# Reshaping a helical minibinder against an FHA domain-containing protein

The surface this binder covers, on an FHA domain-containing protein from Pseudomonadota, is a set of strands bordered by loops. Leucine, isoleucine, valine and proline side chains make its middle largely nonpolar, while acidic residues and arginines lie around it. The binder is a 71-residue miniprotein that lays two helices across this patch. All structures and binding effects described here are computed, and none has been measured.

Target sequence: MALTDVQKADVDAPYIDGELIPVPAAAGELIPAGTIVCINADGLAVGGQVAPDLVYAGRAEERADNTGGGNGDIPVLVRRHKAFRWANDGTVTQAALGKRIFILDNRTLTNAAGIDDTTHSPSGVVVMLASDGVWTE

Starting binder sequence: HLSPAERAEIERQIEQYQRELRRLSEQMERLYREMKRQGGGTPAQEEEFEALANEGMGVYAAAWAGRKALQ

Computed backbone of the complex, before any changes:
């Protein structure tokens, strides 16, 4: 498709930093450092797990131990806007590149046949598959 | 059951909260990096970081509540 004169011009699409955000922890949650953090329907941080309807948020920068606390008693420090490596359950292949796949636990991703968003929550976008794991953003 | 005006106000508030969260996140990042560079924060730095995180958590929650109200 041919570009218009406007479309041929450079633009300065802005970007922002702000990779570390404090998300309120759900009651009773223990979120180890370096693990997958998700946001539930109430806007609270929970660990990556088999469940539908969670929103991938990023990686826990530090351990957050809310096992004696209520909703929002402490923040989870979530790092985002970076590629992180997660374990491959053996089903994630190069066909997943550029797609969201599914969270299997707080450090493992899956793309096994039969898994969908009615039972599992989508991961970050797959940006690289390597022998060491699955890198998502 | 929101009117068009009510929806617009909520959207404006969400944008304000997202901008504030971004500002707080940048402040937290700068302080966090300084504390890590030192091998740990002073008590004053740790207090400041905790205050930023608690304020940010509140702003995050307000933005989330606004988005939920629009659904």
């Amino acid at each position: 498709m041919a570009l218009t004169d406007v479309q041929k011009a450079d633009v300065d699409a802005p970007y922002i930093d702000g990779e570390l955000i404090p998300v309120p922890a759900a009651a009773g949650e223990l979120i180890p450092a370096g693990t997958i953090v998700c946001i539930n329907a109430d806007g609270l941080a929970v660990g990556g797990q088999v469940a539908p309807d969670l929103v991938y948020a990023g990686r826990a920068e530090e351990r957050a131990d809310n096992t004696g606390g209520g909703n929002g008693d402490i923040p989870v420090l979530v790092r985002r806007h970076k590629a992180f490596r997660w374990a491959n359950d053996g089903t994630v292949t190069q066909a997943a590149l550029g797609k969201r796949i599914f969270i299997l636990d707080n450090r493992t991703l899956t793309n096994a046949a039969g898994i969908d968003d009615t039972t599992h929550s989508p991961s970050g976008v797959v940006v690289m598959l390597a022998s060491d794991g699955v890198w998502t953003e | 059951h929101l009117s068009p005006a009510e929806r617009a106000e909520i959207e404006r508030q969400i944008e304000q909260y997202q901008r504030e969260l971004r500002r707080l996140s940048e402040q937290m990042e700068r302080l966090y990096r300084e504390m890590k560079r030192q091998g740990g924060g002073t008590p004053a730095q740790e207090e400041e970081f905790e205050a930023l995180a608690n304020e940010g958590m509140g702003v995050y929650a307000a933005a989330w509540a606004g988005r939920k109200a629009l659904q």

In the starting model, binder helix 1 supplies most of the polar contacts, reaching the target's Leu20 backbone, Glu62 and Arg79. Helix 2 rests mainly on nonpolar target residues, including Val23, Pro24, Ile39, Ile74, Pro75 and Leu77. Each round makes substitutions in the template, meaning the best design so far, and is judged against it.

## Round 1: Gly56Val

Gly56Val is predicted to destabilize the complex severely. Binder Gly56, on helix 2, only grazes target Pro22, and with valine there the binder can no longer be placed reliably. A likely reason is that the helix passes too close to the proline ring to admit a branched side chain.

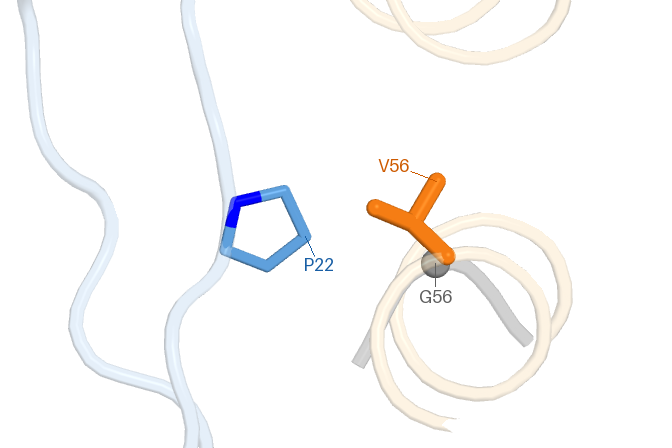
Gly56Val beside target Pro22, with the old residue in gray, the new one in orange and the target in blue. Throughout, dashed lines are the polar contacts of just the one model drawn; the description keeps to bonds found in a majority of the models.

## Round 2: Leu21Phe

Leu21Phe scores below the template. On helix 1, the leucine makes glancing contact with target Pro22, whereas phenylalanine lies against both target Ile21 and Pro22. Binder Tyr32 also gains a hydrogen bond to target Glu61. These added contacts do not explain the decline, and leucine stays.

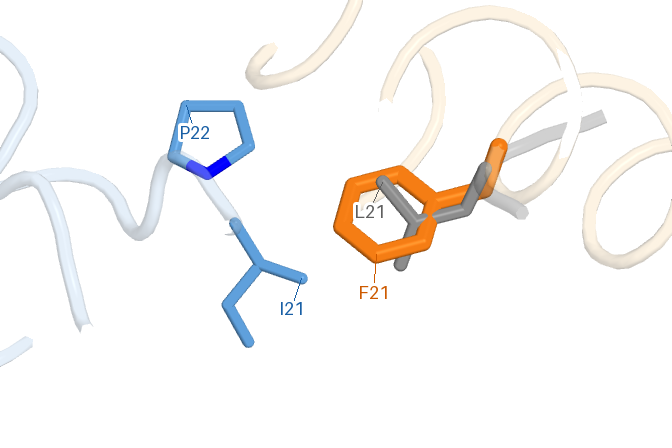
Leu21Phe with target Ile21 and Pro22.

## Round 3: Glu29Gln/Asn54Trp

Glu29Gln/Asn54Trp scores far below the template. Binder Glu29, on helix 1, forms a salt bridge with target Arg79, and Asn54, on helix 2, brushes target Pro75. The variant has no dependable binding geometry. Losing the charge pair, adding a bulky indole, or both could be responsible.

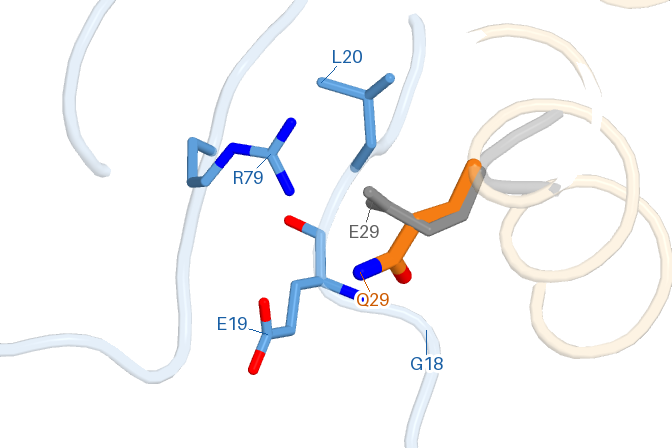
Glu29Gln, with the variant laid onto the template's pose, near target Glu19, Leu20 and Arg79.

## Round 4: Met57His

A large destabilization is predicted for Met57His. From helix 2, the methionine nestles among target Val23, Pro24, Ile74 and Pro75. With histidine, the binder's placement becomes uncertain. A flexible, nonpolar chain can mold itself to such a cluster, which a rigid, polar ring probably cannot.

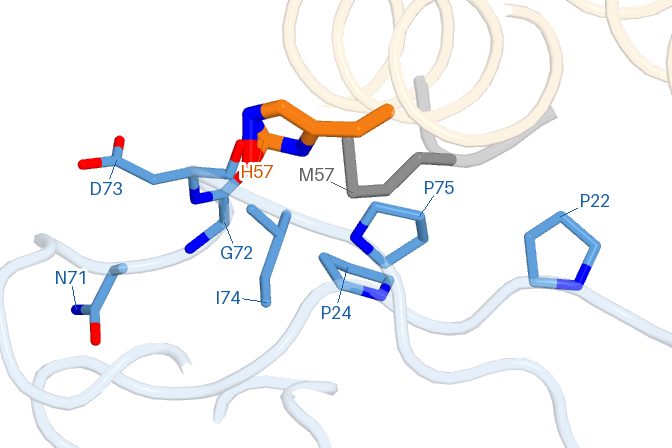
Met57His among target Pro22, Pro24, Ile74 and Pro75.

## Round 5: Ser25Asn

Ser25Asn is predicted to destabilize the complex. This helix 1 serine sits against target Gly18 and hydrogen-bonds to the backbone of target Leu20. Asparagine loses that bond and only skims target Glu19 through Pro22. Although also polar, its longer side chain seems poorly matched to a backbone partner so close by.

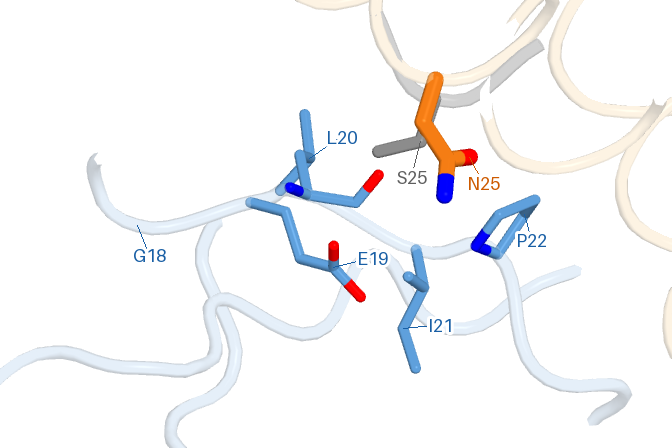
Ser25Asn alongside target Gly18 through Pro22.

## Round 6: Ser25Ala/Trp64Leu

Together, Ser25Ala/Trp64Leu score far below the template, and no trustworthy pose emerges. Alanine lacks the hydroxyl that bonds to target Leu20. Leucine replaces a helix 2 tryptophan that covers target Ile39, Ala41, Asp42 and Gly43 and hydrogen-bonds to the Ala41 backbone. Two separate contact sites change at once, so neither substitution can be blamed alone.

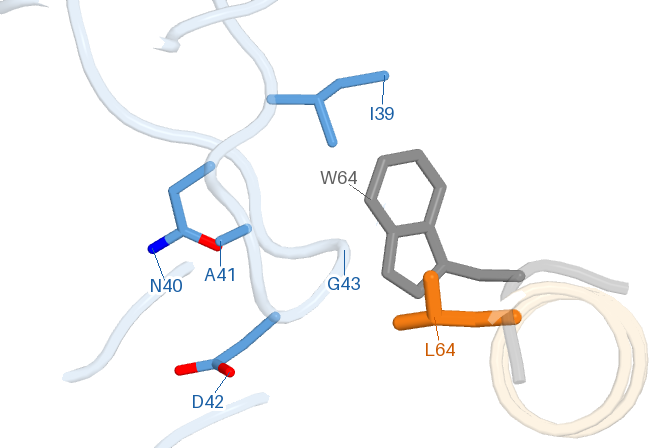
Trp64Leu, with the variant superimposed on the template's pose, beside target Ile39 through Gly43.

## Round 7: Tyr32Asn

With Tyr32Asn, the design scores below the template. The helix 1 tyrosine lies across target Leu20, Glu61 and Glu62 and hydrogen-bonds to Glu62, while asparagine offers only a hydrogen bond to Glu61. Binder Lys36 also loses its salt bridge to target Glu62, and binder Met57 its contact with target Val23. The ring may therefore help seat other parts of the interface.

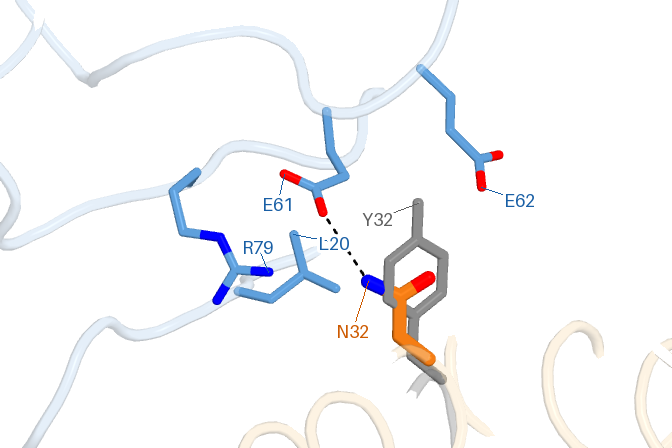
Tyr32Asn with target Leu20, Glu61, Glu62 and Arg79.

## Round 8: Tyr32Asp/Lys68Glu

Tyr32Asp/Lys68Glu is predicted to destabilize the complex greatly. The tyrosine ring is removed again, along with a helix 2 lysine that lightly touches target Ala41, and the binding mode is left unresolved. Both new side chains are acidic, so repulsion from target Glu61, Glu62 and Asp42 plausibly adds to the lost packing.

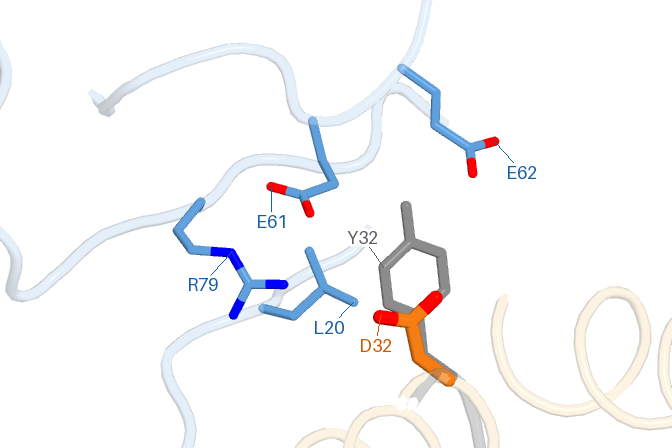
Tyr32Asp, with the variant overlaid on the template's pose, near target Leu20, Glu61 and Glu62.

## Round 9: Gly56Ala/Tyr60Phe

Gly56Ala/Tyr60Phe scores about level with the template. Alanine makes fuller contact with target Pro22 than glycine does. One turn along helix 2, Tyr60 rests on target Val23 and Pro24, and phenylalanine extends this to target Ile21 and Ile39. The substitutions may each be neutral or may offset one another, and the pair is not adopted.

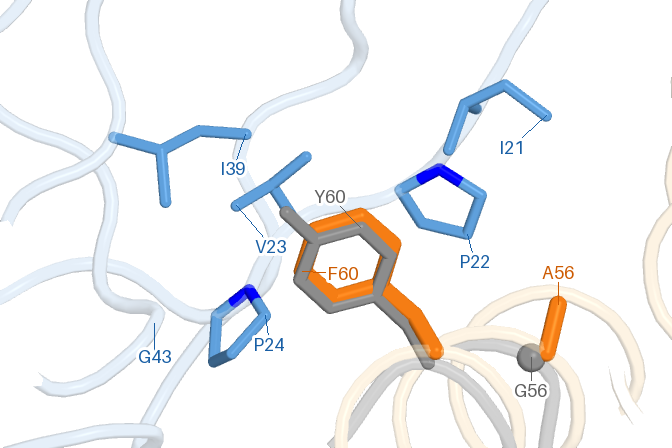
Tyr60Phe and Gly56Ala with target Ile21 through Pro24 and Ile39.

## Round 10: Trp64Phe

Trp64Phe is predicted to stabilize the complex. Phenylalanine stays against target Asp42 and Gly43 but gives up tryptophan's packing with target Ile39 and Ala41 and its backbone hydrogen bond. The contacts alone do not account for the gain, though a smaller ring may sit more easily on this loop. The Phe64 variant becomes the template.

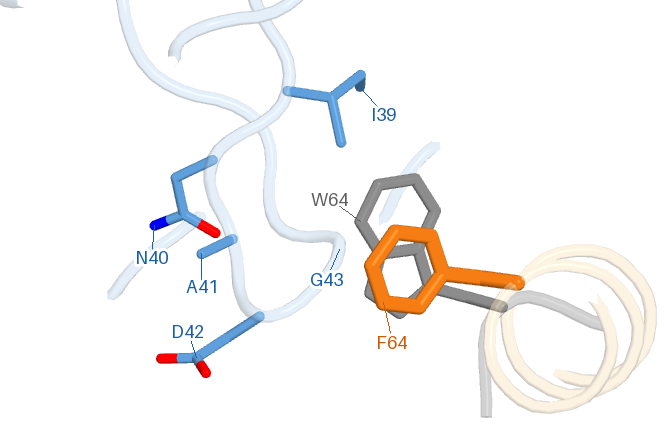
Trp64Phe beside target Ile39 through Gly43.

## Round 11: Gly56Ala

On its own, Gly56Ala scores far below the new template. Glycine's faint contact with target Pro22 again becomes direct packing. Taken with the valine result, this suggests that even a methyl group crowds the site. Phe60 may have compensated in round 9, but that design also carried Trp64, so the comparison is imperfect.

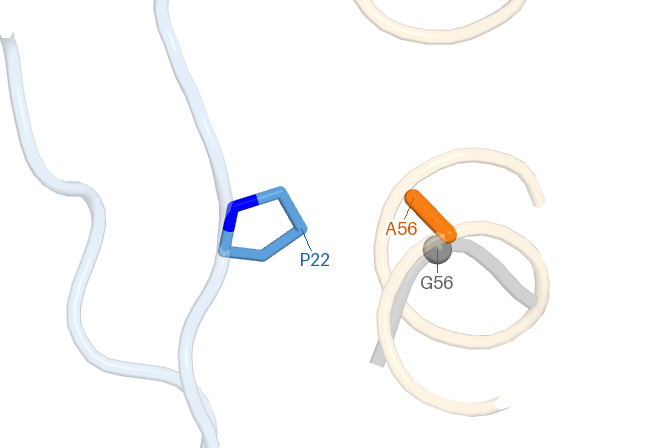
Gly56Ala next to target Pro22.

## Round 12: Gln13Glu

Gln13Glu leaves predicted stability essentially unchanged. Neither side chain makes lasting contact with the target from this helix 1 position, so the new charge presumably has little to act on. The template keeps glutamine.

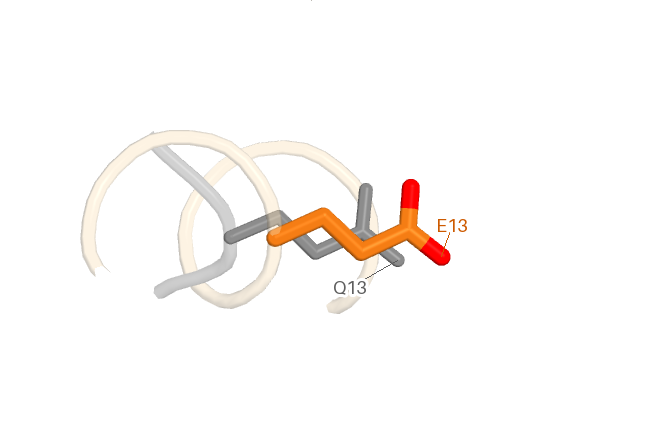
Gln13Glu, with no target residue close enough to be drawn.

## Round 13: Arg22Asn/Phe64Ile

The Arg22Asn/Phe64Ile variant scores below the template. On helix 1, asparagine preserves arginine's contact with target Ile16. Isoleucine keeps target Gly43 but loses Asp42, perhaps because a branched chain covers the loop less well than a flat ring. Binder Ser25 regains contact with target Gly18, but binder Glu26 and Glu29 come near the like-charged target Asp17 and Glu19, respectively. Either substitution could underlie the decline.

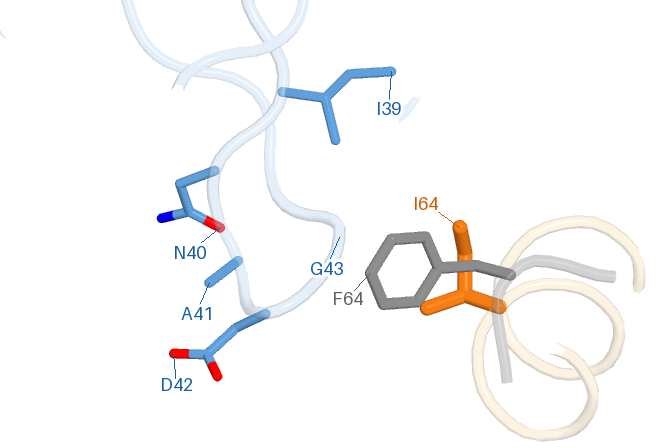
Phe64Ile beside target Ile39 through Gly43.

## Round 14: Leu21Ile

Leu21Ile is predicted to destabilize the complex. In the current template, binder Leu21 leans on target Ile21, and its replacement hardly reaches that residue. Since phenylalanine also fares worse here, leucine's particular shape appears to matter more than hydrophobicity alone.

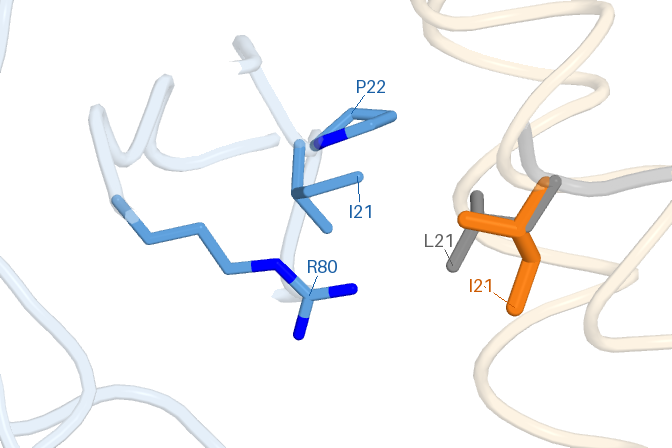
Binder Leu21Ile with target Ile21, Pro22 and Arg80.

## Round 15: Tyr60Met

Tyr60Met scores below the template. The tyrosine now spans target Ile21, Val23 and Pro24, whereas methionine holds only Val23, and binder Met57 loses its own contact with that valine. A broad ring probably covers this nonpolar stretch better than a narrow, flexible chain.

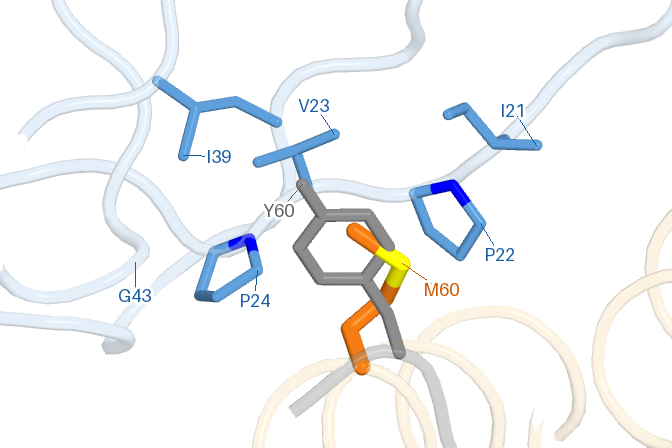
Tyr60Met with target Ile21 through Pro24 and Ile39.

## Round 16: Tyr32His

Destabilization is predicted for Tyr32His. Histidine retains packing with target Leu20 and Glu61 but leaves Glu62, and its hydrogen bond goes to Glu61. Binder Lys36 gains a salt bridge to target Glu61, while binder Met57 parts from target Val23. Like asparagine, histidine seems too short to reproduce tyrosine's reach.

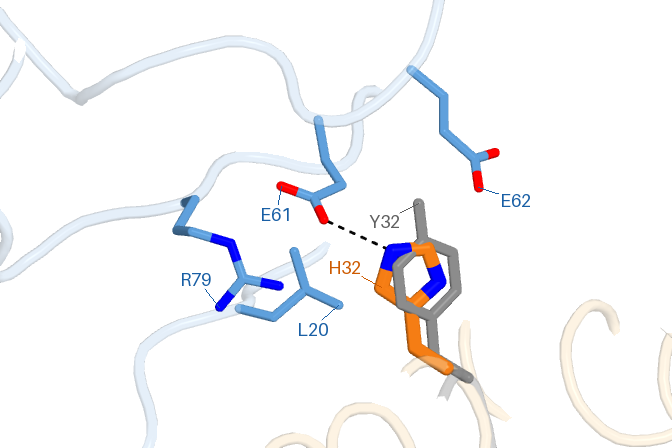
Tyr32His with target Leu20, Glu61, Glu62 and Arg79.

## Round 17: Asn54Arg/Tyr60Phe

Asn54Arg/Tyr60Phe scores above the template. Binder Asn54 has no persistent partner in the template, but the longer arginine hydrogen-bonds to the backbone of target Asp73. Phe60 keeps the tyrosine's contacts and adds target Ile39, and binder Ala53 settles against target Pro75.

Arginine's reach and charge plausibly suit the acidic loop, while a ring without a hydroxyl may suit the nonpolar patch. Neither substitution is tested alone, so the credit belongs to the pair. Both join Phe64 in the template.

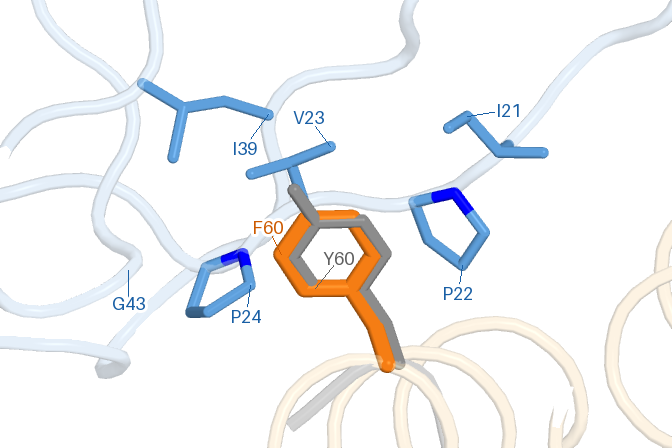
Tyr60Phe with target Ile21, Val23, Pro24 and Ile39.

## Round 18: Pro4Ala/Arg22Asp

Pro4Ala/Arg22Asp scores on a par with the template and is not kept. Binder position 4, early in helix 1, has no stable target contact in either form, and aspartate touches target Ile16 as arginine does. Binder Ser25 picks up target Gly18, and binder Tyr32 a hydrogen bond to target Glu61. The approach of binder Glu29 to target Glu19, a like charge, may offset these gains.

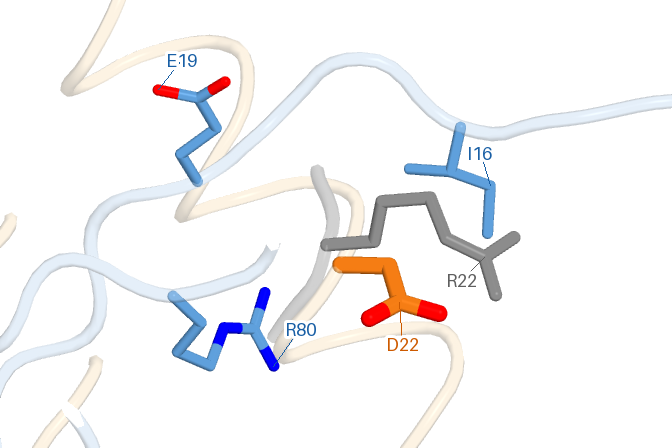
Arg22Asp with target Ile16, Glu19 and Arg80.

## Round 19: Gln18Leu/Arg22Asp

No appreciable change in stability is predicted for Gln18Leu/Arg22Asp. Binder position 18, on helix 1, stays out of steady contact. Asp22 keeps target Ile16 and forms a salt bridge with target Arg80. The Ser25 and Tyr32 gains of round 18 recur, and binder Lys68 pairs with target Asp42, but Phe60 loses target Ile21. The new salt bridges bring no net predicted benefit, so the template stands.

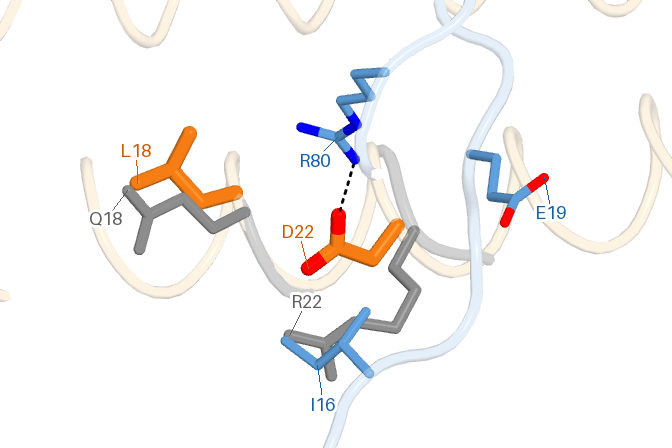
Arg22Asp and Gln18Leu with target Ile16, Glu19 and Arg80.

## The resulting design

The best design is that of round 17, carrying Asn54Arg/Tyr60Phe/Trp64Phe, all on helix 2. It scores above the starting binder, and its interface is modelled with confidence.

Final binder sequence: HLSPAERAEIERQIEQYQRELRRLSEQMERLYREMKRQGGGTPAQEEEFEALAREGMGVFAAAFAGRKALQ

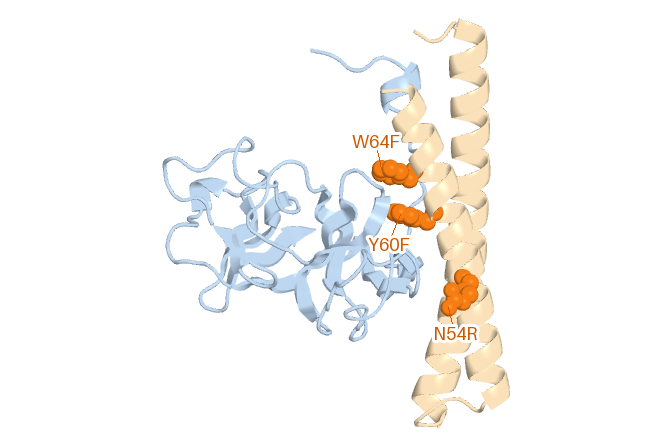
The whole final complex, with the target in pale blue, the binder in pale orange and the side chains that differ from the start as orange spheres.

## What this target wants from a binder

The predictions favor closely fitted nonpolar side chains over the target's Ile21 to Pro24 strand and its neighbors: leucine at binder position 21, flexible methionine at 57 and an aromatic ring at 60. At binder position 64, phenylalanine is preferred to tryptophan against the target's Ala41 to Gly43 loop. Binder Met28, Phe49 and Ala53 add packing with target Pro22, Leu77 and Pro75, respectively, although no alternatives are tested there.

Around this core, the favored polar side chains are those whose length matches their partner. Binder Ser25 meets the target's Leu20 backbone, and Tyr32 reaches target Glu62. Binder Arg54, favored in combination with Phe60, extends to the target's Asp73 backbone. Binder Glu29 and Lys36 retain salt bridges with target Arg79 and Glu62.

The predictions argue against adding a side chain at binder Gly56, putting a polar ring at 57, shortening Tyr32 or replacing the ring at 60 with a flexible chain. More tentatively, they disfavor acidic residues facing target Glu61, Glu62 and Asp42. The substitutions tried at binder positions 4, 13 and 18, like aspartate at 22, make little predicted difference in the combinations tested.